Designing a nanobody against a Pseudomonas DUF1652 protein

The binder covers a strand and a neighboring helix of a DUF1652 domain-containing protein from Pseudomonas. The strand offers exposed backbone, while the helix mixes leucines with charged side chains. All complexes here are computer models, so every binding outcome is a prediction and not a measurement.

Target sequence: MRRSFPAACVLLQEHFAPLGVDASMDSPHSMLVRILQPGTGATLLSIAGIACSTSLHRDDIARIIDEIESDMRLLQPQLLSRHC

Starting nanobody: QVQLQESGGGLVQPGGSLTLSCAASGYTFGILSTGWFRQAPGKENEGVAAISRKTGRTTYADSVKGRFTISRDNAKDTVYLRMNSLKPEDTAIYYCASLEYDPELGEYPKYWGQGTQVTVSS

Residues are numbered sequentially along each chain, without an antibody numbering scheme. Each trial makes replacements in the parent, the best design so far, and is compared with it.

Trial 1 combines L32I and S33A in CDR1 with Y108W in CDR3, all at positions without steady target contact. The variant is expected to be a weaker binder. It has no reliable modeled placement, and the contacts do not explain the loss.

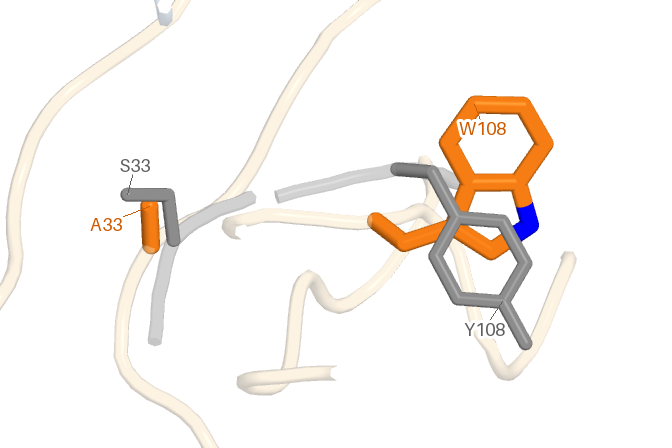
Y108W and S33A, with no target residue near enough to draw; close-ups show old side chains in gray, new ones in orange and target residues in blue. These views use one predicted model apiece and draw its polar contacts as dashes; the text goes by what most predictions agree on, which may be fewer bonds.

Trial 2 makes R57Y and T59R in CDR2. Binder Arg57 lies against the target's Ile47 and Ile50 and forms salt bridges with Glu67 and Asp71. Binder Thr59 sits among target Leu45, Ile47 and Leu75 and hydrogen-bonds to Asp71. The pair is predicted to bind more weakly, and its position is uncertain. Tyrosine cannot form salt bridges, and arginine may be too long for the threonine's site.

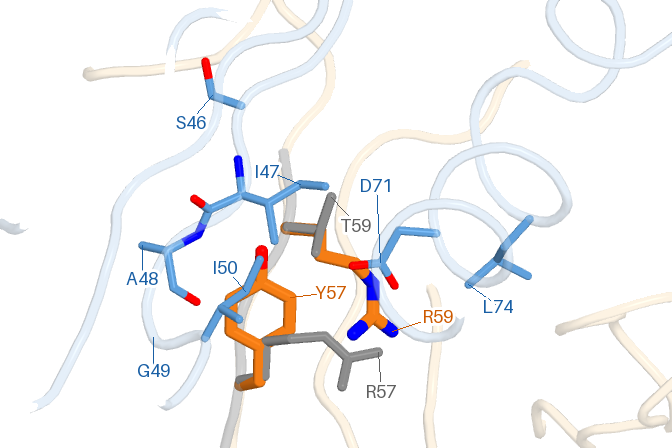
R57Y and T59R overlaid on the parent's pose, near target Ile47, Ile50 and Asp71.

Trial 3 brings together R57L, T58D and L99Y. Besides Arg57, this changes binder Thr58, whose backbone bonds to that of target Ala48, and CDR3's Leu99, which touches target Leu74. A weaker binder is expected, and no dependable complex emerges. Removing a positive charge and adding a negative one near the acidic helix could be responsible, though no replacement is isolated.

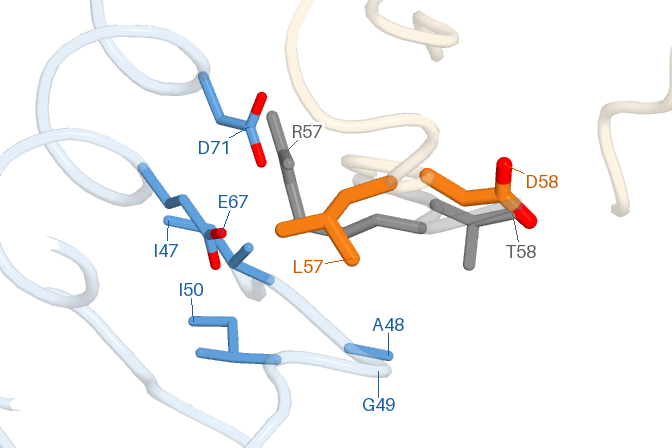
R57L and T58D beside target Ala48, Glu67 and Asp71.

Trial 4 tries S33A alone, at a serine with no lasting target contact. Predicted binding is about the same, so the parent stays. The alanine grazes target Leu74, binder Phe37 reaches target Leu75, and binder Ala50 meets both leucines. These added contacts bring no clear benefit.

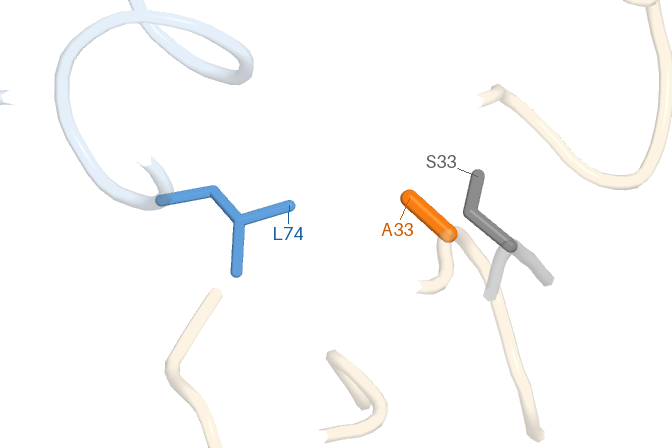
S33A beside target Leu74.

Trial 5 pairs R57I with T58Y, changing the binder's salt-bridging arginine and its neighbor on the target strand. This variant is predicted to bind more weakly. Its placement is unresolved, but isoleucine's inability to pair with the target's acids is a plausible cause.

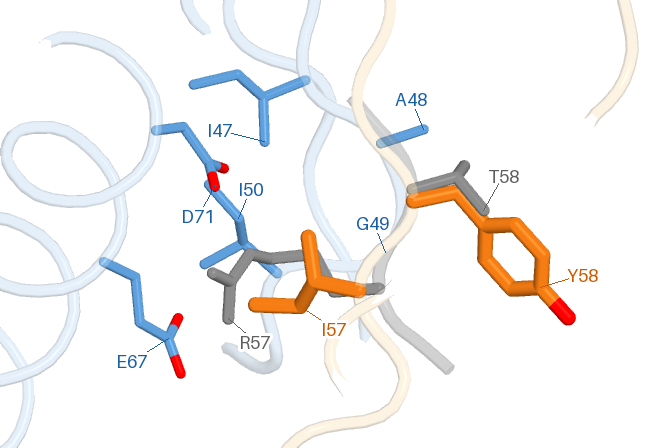
R57I and T58Y overlaid on the parent's pose, near target Ala48, Glu67 and Asp71.

Trial 6 makes P109V in CDR3, where the proline only brushes target Leu74. The result is expected to be a stronger binder and becomes the parent. Valine has no steady target contact, but binder Phe37 and Ala50 now rest against target Leu75, and Arg57 adds a hydrogen bond to the backbone of target Glu67. Removing proline's backbone constraint may let the nanobody settle differently.

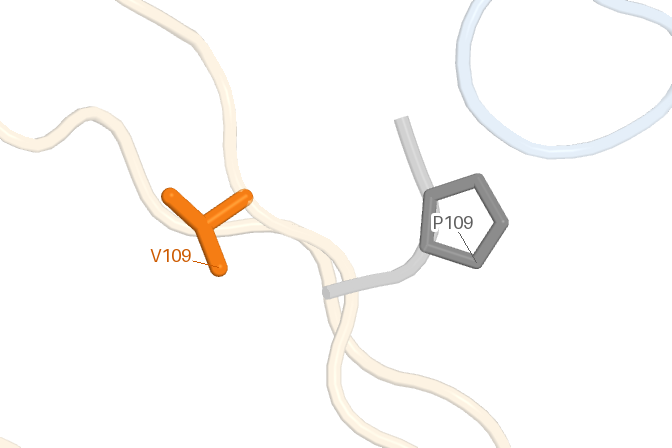
P109V, with the old binder overlaid on the new pose and no target residue near enough to draw.

Trial 7 combines T59S with Y108R. Binder Thr59 still bonds to target Asp71 amid hydrophobic neighbors, and in this parent Tyr108 leans on target Arg73. Weaker binding is predicted, without a trustworthy pose. Serine lacks threonine's methyl group, and the new arginine could repel Arg73; either might account for it.

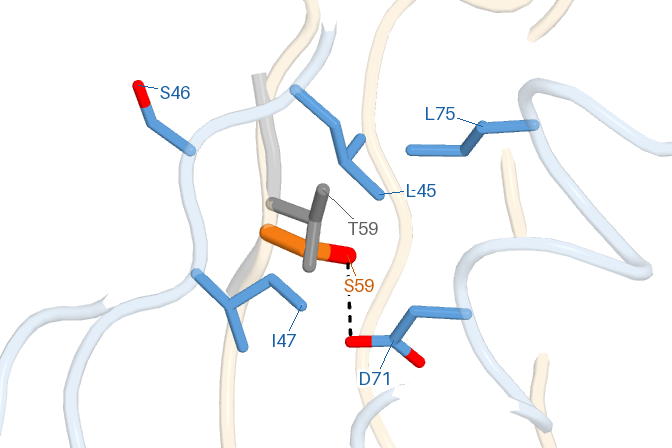
T59S among target Leu45, Ile47, Asp71 and Leu75.

Trial 8 makes S33V, Y108I and K110L. Binder Ser33 now grazes target Ser70 and Leu74, Tyr108 meets Arg73, and Lys110 lies against Leu74 and hydrogen-bonds to its backbone. The variant is expected to be a far weaker binder. With no settled complex the cause is unclear, though it gives up both an aromatic ring and a side-chain hydrogen bond donor.

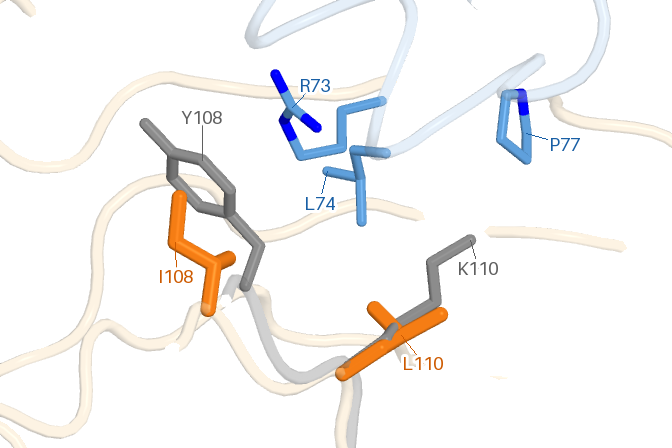
K110L and Y108I overlaid on the parent's pose, near target Arg73, Leu74 and Pro77.

Trial 9 tests Y108W by itself, replacing the tyrosine against target Arg73. It is predicted to bind more tightly and is carried forward. Tryptophan keeps that contact, and its broader ring probably gives the arginine a better surface to lie on. The same replacement was part of trial 1, so a losing combination need not rule out its members.

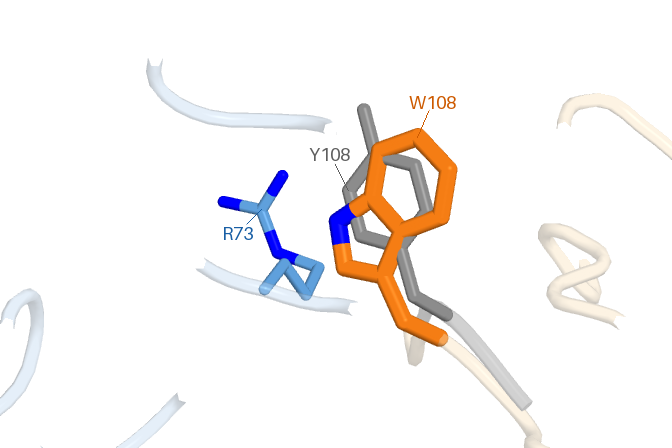
Y108W against target Arg73.

Trial 10 returns to S33A, with the serine now lightly touching target Ser70 and Leu74. This time a weaker binder is expected. Alanine retains only the glancing contact with Leu74. The hydroxyl may be useful once it is near Ser70, which would fit the neutral result in trial 4, where the serine had no steady partner.

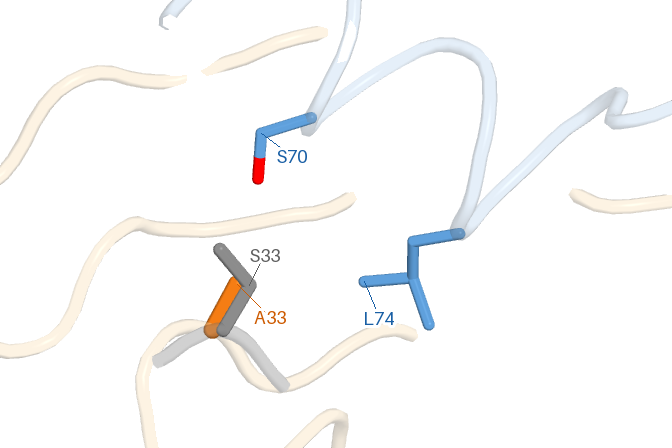
S33A near target Ser70 and Leu74.

Trial 11 makes K110M, at the binder lysine that touches target Leu74 and bonds to its backbone. The variant is predicted to bind more weakly. Methionine preserves the nonpolar contact but loses the hydrogen bond, and binder Leu99 loses a contact with target Arg73. Lysine's amino group probably suits the exposed carbonyl near the helix end.

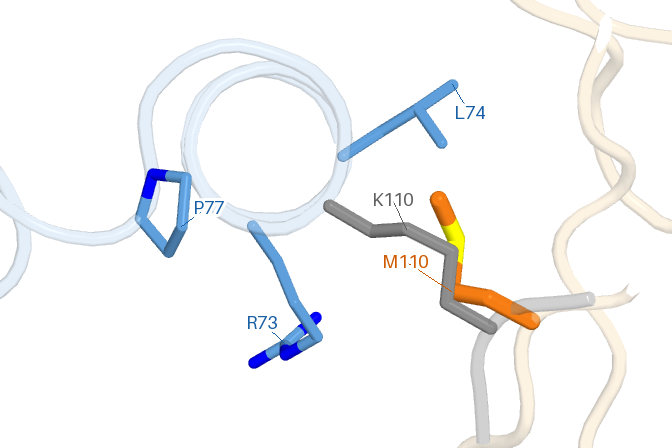
K110M near target Arg73, Leu74 and Pro77.

Trial 12 introduces R57G and T59G, at the binder residues that share target Ile47 and Asp71. Far weaker binding is predicted, and the nanobody finds no convincing position. Glycines remove both the packing and the side-chain bonds to the helix, and may also loosen the binder's strand.

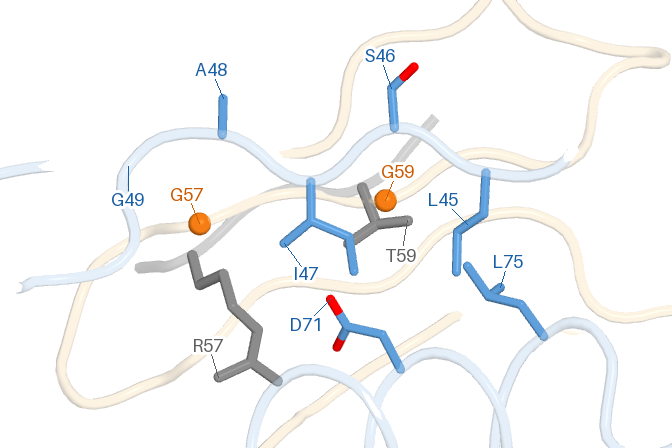
R57G and T59G near target Leu45, Ile47, Asp71 and Leu75.

Trial 13 combines L32I, L99P and V109I. Of these binder residues only Leu99 has steady contacts, with target Arg73 and Leu74. The combination is expected to be a stronger binder and becomes the parent. Pro99 keeps just the Leu74 contact, and neither isoleucine engages the target. A better-organized CDR3 is one possibility, but no single replacement can be credited.

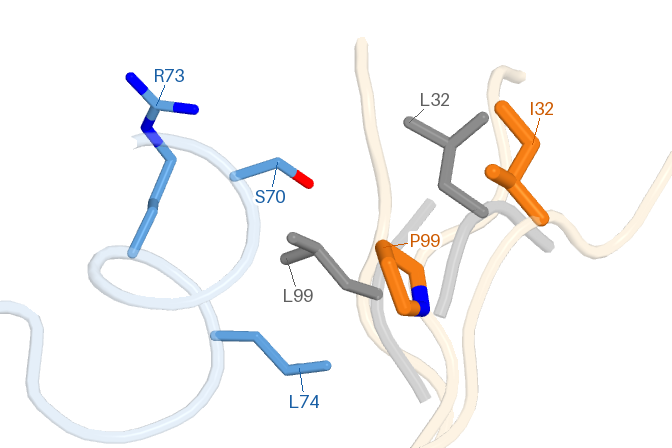
L99P and L32I, with target Ser70, Arg73 and Leu74.

Trial 14 makes R57S alone. The binder's arginine now runs along target Ile47, Gly49 and Ile50 while pairing with Glu67 and Asp71. The variant is predicted to bind far more weakly, with no credible placement. This isolates position 57, where serine is probably too short for the packing and lacks the charge for the acids.

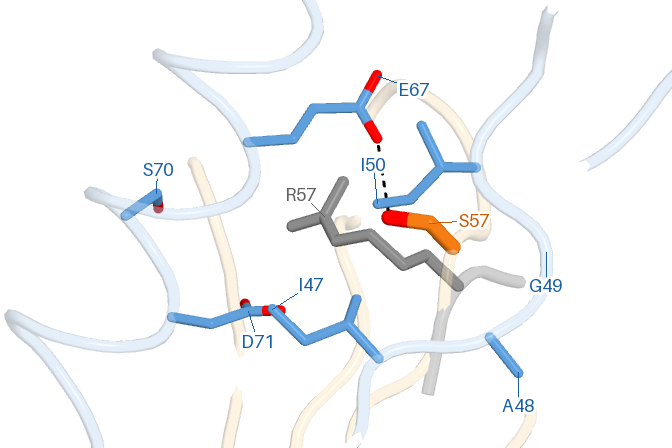
R57S near target Ile47, Ile50, Glu67 and Asp71.

Trial 15 tries R57K at the same salt-bridging position. It too is expected to be a far weaker binder, and its pose is undetermined. Positive charge alone therefore seems insufficient. Arginine's flat, branched guanidinium group can probably span both target acids in a way that lysine's amino group cannot.

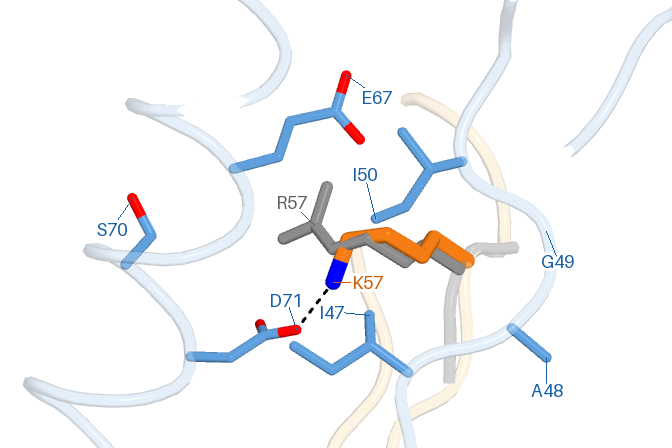
R57K near target Ile47, Ile50, Glu67 and Asp71.

Trial 16 makes F29Y and G30N in CDR1, where neither residue has steady contact with the target. The pair is predicted to bind more tightly and is kept. The new residues also stay clear of the target, so contacts do not explain the gain; an effect on loop shape is conceivable.

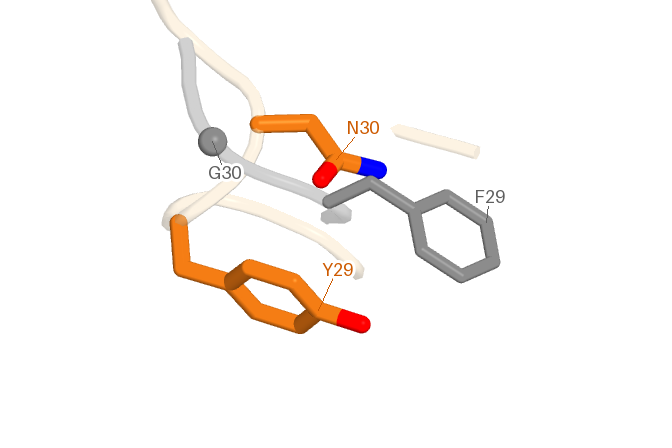
F29Y and G30N, with the old binder overlaid on the new pose and no target residue near enough to draw.

Trial 17 combines T34F, R57N and K110V. Binder Thr34 skims target Leu74, Arg57 holds the acidic pair, and Lys110 bonds to the Leu74 backbone. Much weaker binding is predicted, and no reliable complex forms in the model. The loss agrees with earlier results at positions 57 and 110, leaving the phenylalanine's effect unknown.

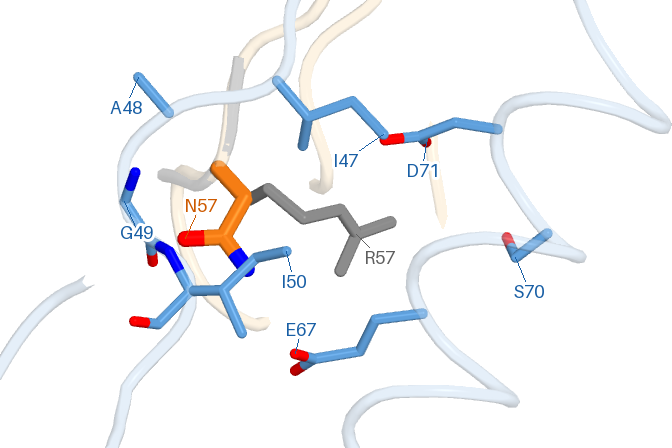
R57N overlaid on the parent's pose, near target Ile47, Glu67 and Asp71.

The best design overall comes from trial 16. It carries F29Y, G30N, L32I, L99P, Y108W and P109I, the last by way of valine. It is expected to be a far stronger binder than the start, and its interface is modeled with confidence.

Final nanobody: QVQLQESGGGLVQPGGSLTLSCAASGYTYNIISTGWFRQAPGKENEGVAAISRKTGRTTYADSVKGRFTISRDNAKDTVYLRMNSLKPEDTAIYYCASPEYDPELGEWIKYWGQGTQVTVSS

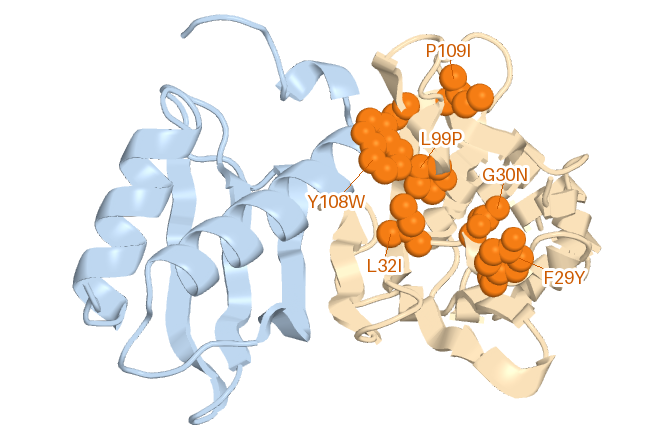
The final complex, with the target in pale blue, the binder in pale orange and side chains that differ from the start as orange spheres.

The predictions favor a binder that pairs with the target's strand while covering its helix. Binder Thr58, Tyr60 and Asp62 make backbone hydrogen bonds with target Ala48, Ser46 and Leu44, and binder Lys65 rests on Ser46. Binder position 57 needs arginine to meet target Glu67 and Asp71, since every variant lacking it fares worse, even with lysine. Threonine appears to suit position 59, offering a hydroxyl to Asp71 and a methyl to the hydrophobic surroundings, although it was never replaced alone.

Along the helix, the models favor nonpolar cover for target Leu74 and Leu75 from binder Phe37, Ala50 and Pro99, tryptophan at 108 against target Arg73, and lysine at 110 for the Leu74 backbone. They argue against trading that lysine for a nonpolar side chain, removing the hydroxyl of binder Ser33, or disturbing the CDR2 residues that grip the acids. Loop positions with little or no target contact, such as 109 and the pair at 29 and 30, are where the predictions leave room to explore.